The target was the catalytic subunit of molybdopterin synthase from Pseudomonadota, an enzyme of molybdenum cofactor biosynthesis. Its site combined strands rich in aromatic side chains with neighbouring helices and loops bearing charged ones.

Target sequence: MFDLTEQAIDSQALRQQLLNNEQCGAFLSFEGWVRRQNDGQRVDYLVYSVYEELARRQGQAVIEEAKRRFGLEAAVCVHRYGRLEVGDMAVWVGVTAGHRDMAFAGCRYIIDTVKAEVPIWKQEFYSGQVVAAWLDNQTADAKRRLLK

Starting minibinder, 63 residues: GLSRLDLSPEERRELEAKMRRSIRRNAREAKATGKKVVFDPKDFPGVSDEHLAELRKIVEEEQ

The binder laid its first helix across target Tyr51, Trp121, Gln123 and Phe125, while a short strand paired with the backbone of target Tyr126. All structures here were computed, and every verdict came from a predicted interface score, not a measured affinity. Each mutant was made from the parent sequence, meaning the best design up to that point, and all swaps were in the binder.

## Mutant 1

The swap p.Val38Glu replaced a strand residue resting against target Tyr126, and p.Arg56Phe changed one without a steady partner. The mutant ranked far lower. Glu38 hydrogen-bonded to target Tyr126 and the Glu124 backbone, and Phe56 reached target Trp134. Repulsion between Glu38 and target Glu124 may have outweighed those gains.

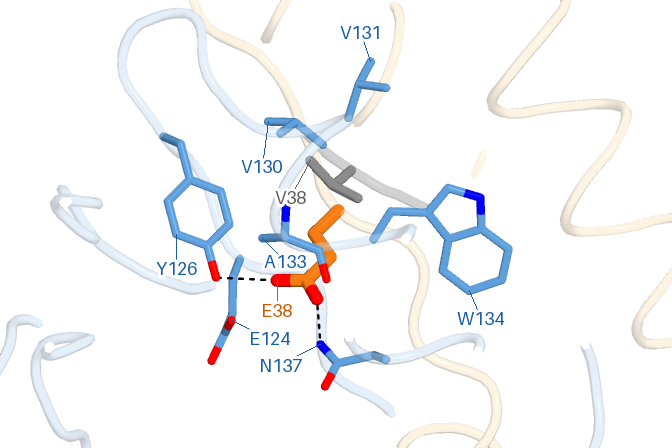
The p.Val38Glu swap, with the old side chain gray, the new one orange, and target residues including Glu124 and Tyr126 blue. Only one of the repeated predictions is pictured each time, with dashes for its possible hydrogen bonds; some don't hold up in repeat predictions, and the text doesn't count them.

## Mutant 2

In the first helix, p.Arg25Leu altered a residue grazing target Ser49, and p.Asn26Met one that hydrogen-bonded to target Gln123 and touched Phe125. Predicted binding hardly changed. In a shifted pose, Met26 lay against target Gln123, Val130 and Ala132, and binder Lys35 found new hydrogen bonds, perhaps offsetting the one lost.

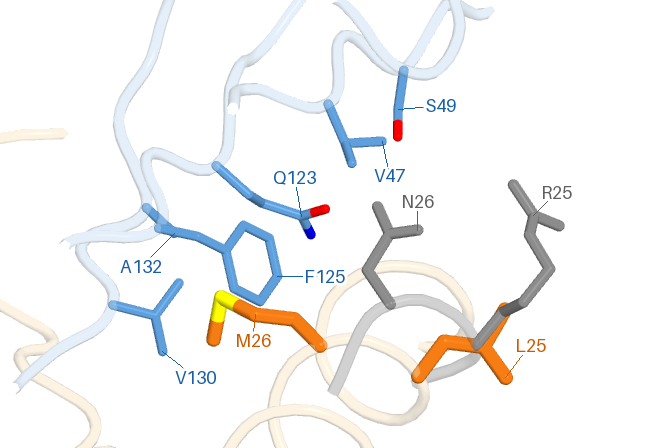
The p.Asn26Met and p.Arg25Leu swaps with target Ser49, Gln123 and Phe125.

## Mutant 3

Here p.Leu2Val, p.Glu11Lys, p.Val38Asn and p.Asp43Trp came together. Leu2 had lain along target Ala116 to Pro119 and Val38 against target Tyr126, while Glu11 and Asp43 formed salt bridges with target Arg57 and Lys122. The result was far inferior by the score and could not be placed reliably. Removing both acidic partners was a plausible cause.

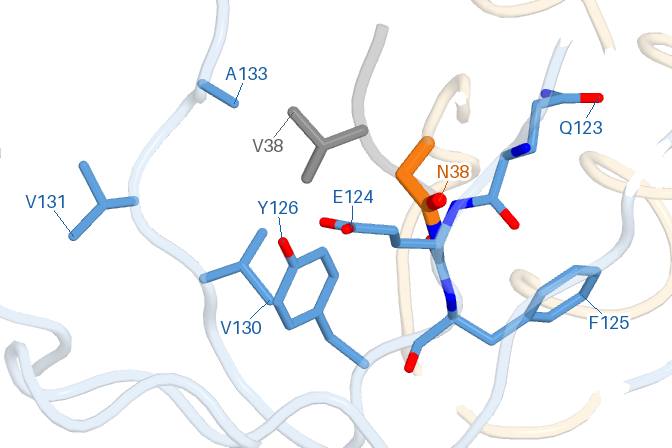
The p.Val38Asn swap, overlaid on the parent's pose, near target Glu124 and Tyr126.

## Mutant 4

With p.Asn26Tyr and p.Val38Leu, larger side chains replaced the hydrogen-bond partner of target Gln123 and the valine beside target Tyr126. This pair was predicted to bind much worse. Tyr26 touched target Val47 but lacked that bond, and Leu38 moved to target Gln129 and Val130. The added bulk may have pushed the strand out of register.

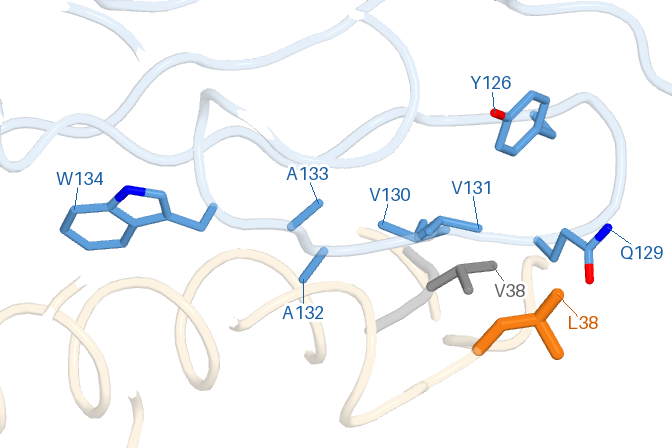
The p.Val38Leu swap among target Tyr126, Gln129 and Val130.

## Mutant 5

The helix swaps p.Glu14Arg and p.Ile23Val changed contacts with target Tyr51 and Gln123, while p.Lys36Pro and p.Asp43Phe changed backbone partners of target Tyr126 and Lys122. Together they were expected to hurt badly, and no dependable pose emerged. Proline lacks an amide hydrogen and could have spoiled strand pairing, although the Asp43 salt bridge was also removed.

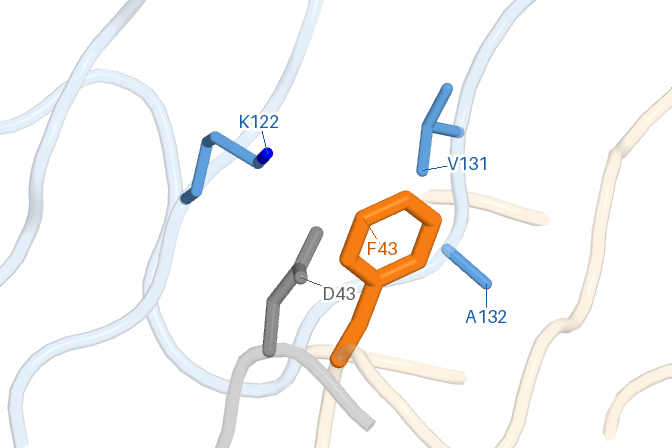
The p.Asp43Phe swap with target Lys122, Val131 and Ala132.

## Mutant 6

Two conservative swaps, p.Glu14Asp and p.Phe44Tyr, affected a hydrogen bond to target Tyr51 and a ring lying on target Trp121 and Gln123. The mutant ranked lower. Asp14 kept its contacts and Tyr44 bonded to the target Lys122 backbone, but binder Lys18 left target Trp121. Poorer cover of that tryptophan may have been the cost.

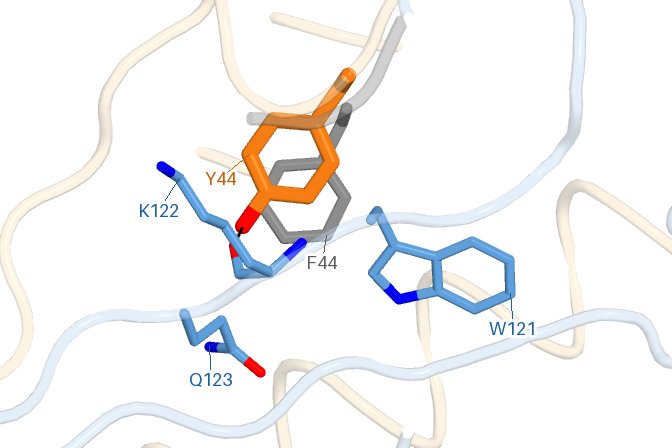
The p.Phe44Tyr swap beside target Trp121, Lys122 and Gln123.

## Mutant 7

This mutant combined p.Leu5Ala, p.Arg13Ala, p.Lys35Trp and p.Phe44Gly. Leu5 had touched target Gln58 and Glu117, Arg13 nothing steadily, and Phe44 target Trp121 and Gln123; Lys35 had paired with target Asp44. It ranked far below the parent sequence, with its placement uncertain. Losing a salt bridge and two hydrophobic side chains at once was probably too much.

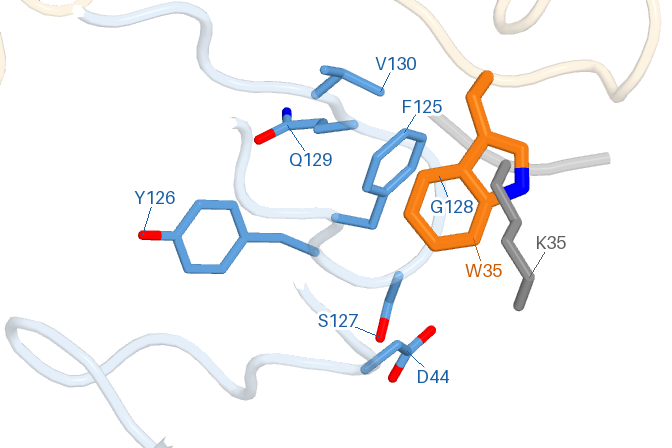
The p.Lys35Trp swap near target Asp44, Phe125 and Ser127.

## Mutant 8

The first helix received p.Glu11Trp, p.Leu15Tyr, p.Met19Asp and p.Asn26Ile. Glu11 had paired with target Arg57, Leu15 and Met19 had covered target Trp121, and Asn26 had bonded to target Gln123. Predicted binding was far worse, and the model settled on no trustworthy arrangement. A carboxylate against the tryptophan was one suspect among several.

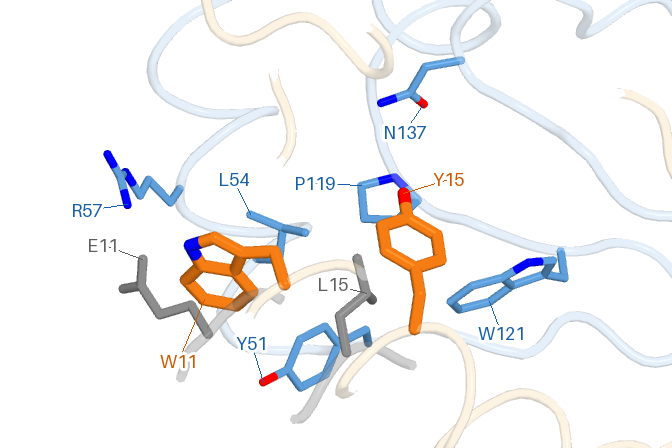
The p.Leu15Tyr and p.Glu11Trp swaps with target Tyr51, Arg57 and Trp121.

## Mutant 9

In the loops, p.Leu7Tyr enlarged a residue touching target Leu54, and p.Phe44Leu trimmed the one on target Trp121 and Gln123. This mutant was predicted to bind better and became the parent sequence. Tyr7 added target Gln58 and a hydrogen bond to the Glu117 backbone, while Leu44 kept target Trp121. The pose shifted, bringing binder Arg4 against target Gln58, Ala61 and Val62. Firmer anchoring of the N-terminal loop may have helped, but neither swap was tested alone.

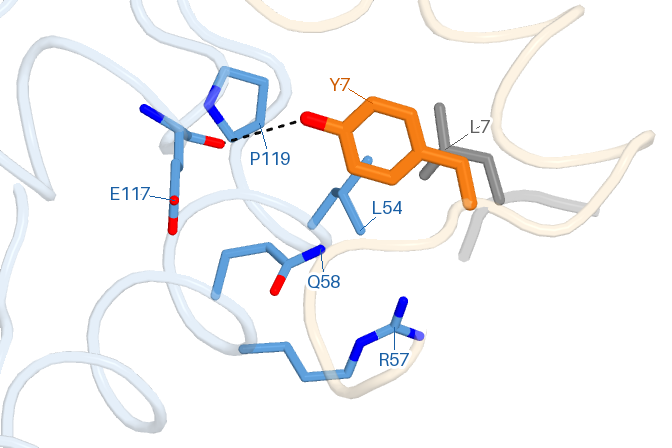
The p.Leu7Tyr swap among target Leu54, Gln58 and Glu117.

## Mutant 10

The swap p.Arg4Phe replaced an arginine that now bonded to target Tyr109 and Glu117, and p.Asn26Val replaced the amide bonded to target Gln123. By the score, the pair was far inferior. Phe4 only brushed target Glu117, Val26 touched target Gln123 and Val130, and binder Ala30 slid off target Phe125. Losing polar anchors at two separate places probably let the pose drift.

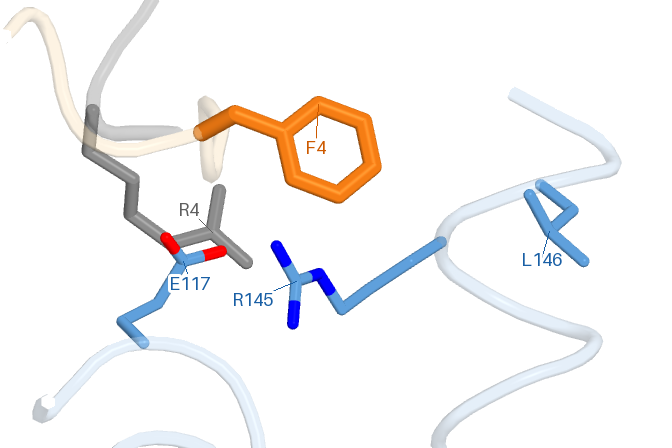
The p.Arg4Phe swap with target Glu117, Arg145 and Leu146, the old binder overlaid on the new pose.

## Mutant 11

Next came p.Leu5Ala, p.Tyr7Gln, p.Leu15Phe and p.Glu60Met. Leu5 and Tyr7 had both contacted target Glu117, Leu15 had sat among target Tyr51, Pro119 and Trp121, and Glu60 had skimmed target Thr139. The ranking was essentially unchanged, so the parent sequence stayed. Phe15 kept all the leucine's partners, suggesting room for a ring. Gln7 held only target Leu54, but a new backbone bond from binder Asp6 to target Arg57 may have compensated.

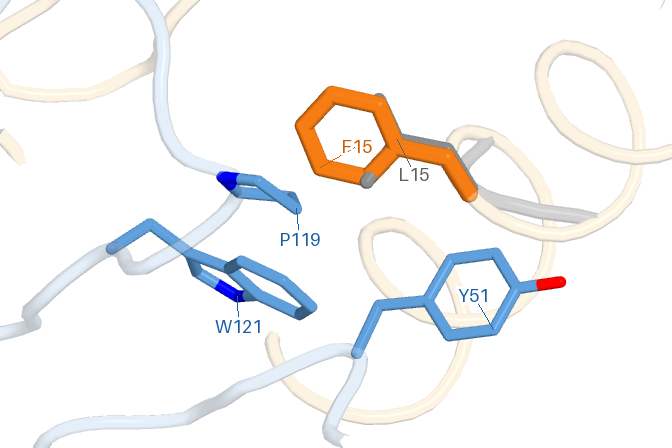
The p.Leu15Phe swap against target Tyr51, Pro119 and Trp121.

## Mutant 12

The swaps p.Arg4Ile, p.Ser22Trp and p.Ile23Asn altered partners of target Glu117, Trp121 and Gln123, respectively, and p.Asp40Leu altered an unengaged loop residue. They were expected to hurt greatly, and the binder's position was unresolved. Tryptophan may not have fitted where the small serine had hydrogen-bonded, though the Arg4 salt bridge went too.

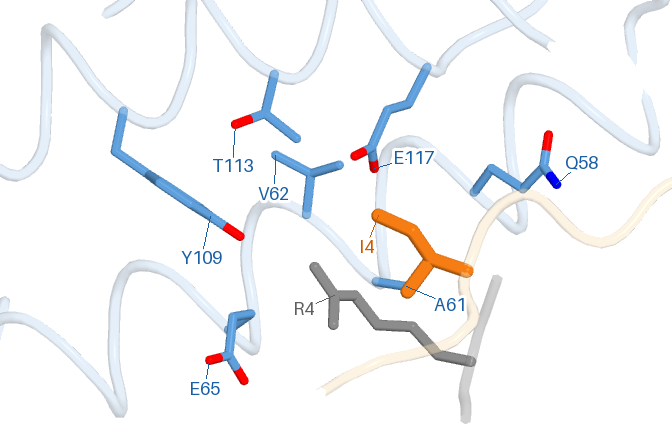
The p.Arg4Ile swap near target Gln58, Tyr109 and Glu117.

## Mutant 13

The reversion p.Tyr7Leu came with p.Ile23Val, p.Lys42Glu and p.Leu44Gly, at residues contacting target Glu117, Gln123, Lys115 (faintly) and Trp121, respectively. The mutant ranked about level and was not kept. Leu7 retained only target Leu54, and Val23 stayed on target Gln123. As the pose shifted, Gly44 and binder Asp40 made backbone bonds with target Lys115 and Lys122, and binder Phe39 reached target Trp121. These gains apparently balanced the losses around the N-terminal loop.

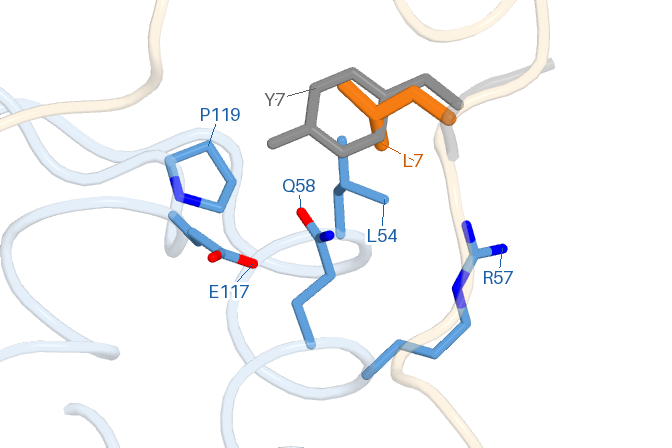
The p.Tyr7Leu swap with target Leu54, Gln58 and Glu117.

## Mutant 14

Here p.Ile23Val, beside target Gln123, joined p.Lys35Arg, p.Lys36Gln and p.Asp40Ile. Lys35 had engaged target Asp44 and Tyr45, Lys36 had paired with the target Tyr126 backbone, and Asp40 had lacked a steady contact. The combination ranked higher and was carried forward as the parent sequence.

Arg35 kept the salt bridge and spread onto target Phe125 and Tyr126, despite the nearby positive charge of target Arg83. Val23 kept its contact and Gln36 its backbone bond. Ile40 paired with the target Lys122 backbone and leaned on Glu124, while binder Phe39 and Lys42 engaged target Trp121 and Lys115. Isoleucine favors extended backbones and removed an acid near target Glu124, so it may have lengthened the strand pairing, although no swap could be credited alone.

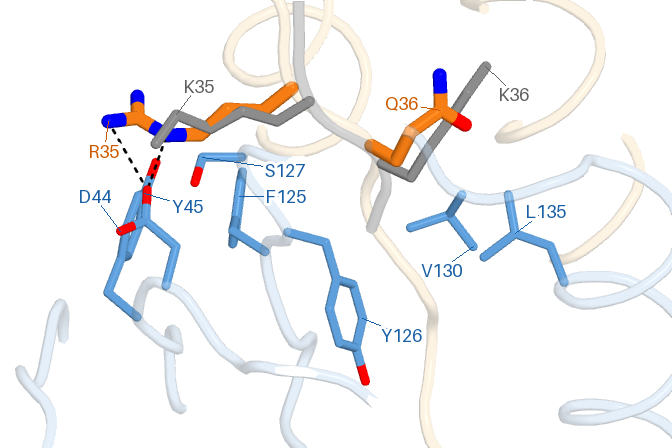
The p.Lys36Gln and p.Lys35Arg swaps with target Asp44, Tyr45, Phe125 and Tyr126.

## Mutant 15

This set comprised p.Arg4Leu, p.Ala30Leu, p.Lys42Ile and p.Leu52Lys. Arg4 had paired with target Glu117, Ala30 had touched target Phe125, and Lys42 had bonded to the backbone of target Lys115, Val118 and Ile120; Leu52 had no lasting partner. The mutant was predicted to bind far worse and gave no reliable complex. Hydrophobic replacements could not reproduce the bonds of either basic side chain, which likely contributed.

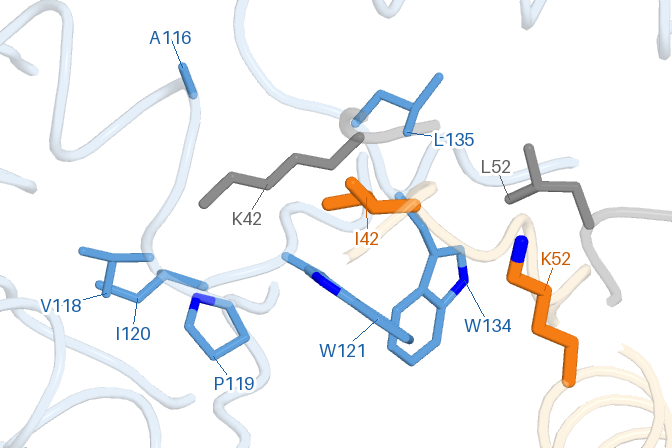
The p.Lys42Ile and p.Leu52Lys swaps with target Val118, Ile120 and Trp134.

## Mutant 16

Phenylalanine entered through p.Ser22Phe and p.Arg35Phe, in place of a hydrogen bond to target Trp121 and a salt bridge to target Asp44. The design ranked much lower, leaving its docking in doubt. Crowding at binder position 22, lost charge at 35, or both could have explained it.

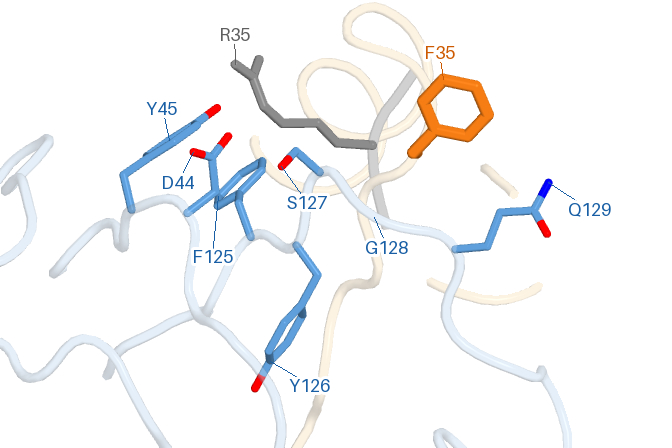
The p.Arg35Phe swap, overlaid on the parent's pose, near target Asp44, Tyr45 and Phe125.

## Mutant 17

The swaps p.Tyr7Ile, p.Val23Ser and p.Pro41Trp changed partners of target Glu117, Gln123 and Ala142, respectively, and p.Leu52Gln lay off the interface. The mutant was inferior by the score. Ile7 touched only target Leu54, Ser23 scarcely reached target Gln123, and Trp41 turned to target Trp121. Binder Lys42 lost its hold on target Lys115, so a disturbed loop may have added to the thinner packing.

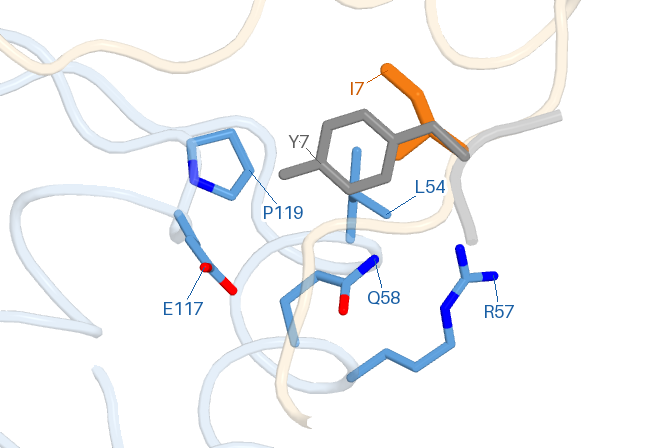
The p.Tyr7Ile swap beside target Leu54, Gln58 and Glu117.

## The design and its interface

The best design was mutant 14, which ranked far higher than the start and had a confidently predicted interface. It carried p.Leu7Tyr, p.Ile23Val, p.Lys35Arg, p.Lys36Gln, p.Asp40Ile and p.Phe44Leu.

Final sequence: GLSRLDYSPEERRELEAKMRRSVRRNAREAKATGRQVVFIPKDLPGVSDEHLAELRKIVEEEQ

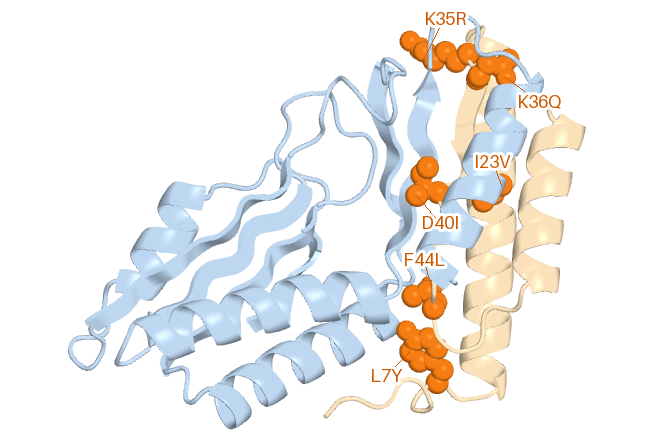
The final complex, with the target pale blue, the binder pale orange and side chains changed from the start as orange spheres.

The predictions favored a binder helix that covered target Tyr51, Pro119 and Trp121 with hydrophobic side chains at 15 and 19, supported by Lys18 and a small hydrogen-bonding residue at 22. Valine or isoleucine at 23 and asparagine at 26 suited target Gln123, though methionine was tolerated at 26. Alongside, they favored backbone pairing from binder positions 36, 38 and 40 to target Tyr126, Glu124 and Lys122, with β-branched side chains at 38 and 40.

Around this core, the preferred design matched binder Arg4, Glu11 and Arg35 to target Glu117, Arg57 and Asp44. Binder Tyr7 and Lys42 bonded to the target backbone, though their replacement was tolerated when other contacts formed. The changes to avoid, all inferred from combined swaps, were large aromatics at binder positions 22 and 35, acids facing target Trp121 or Glu124, proline in the pairing strand, and loss of the flanking salt bridges.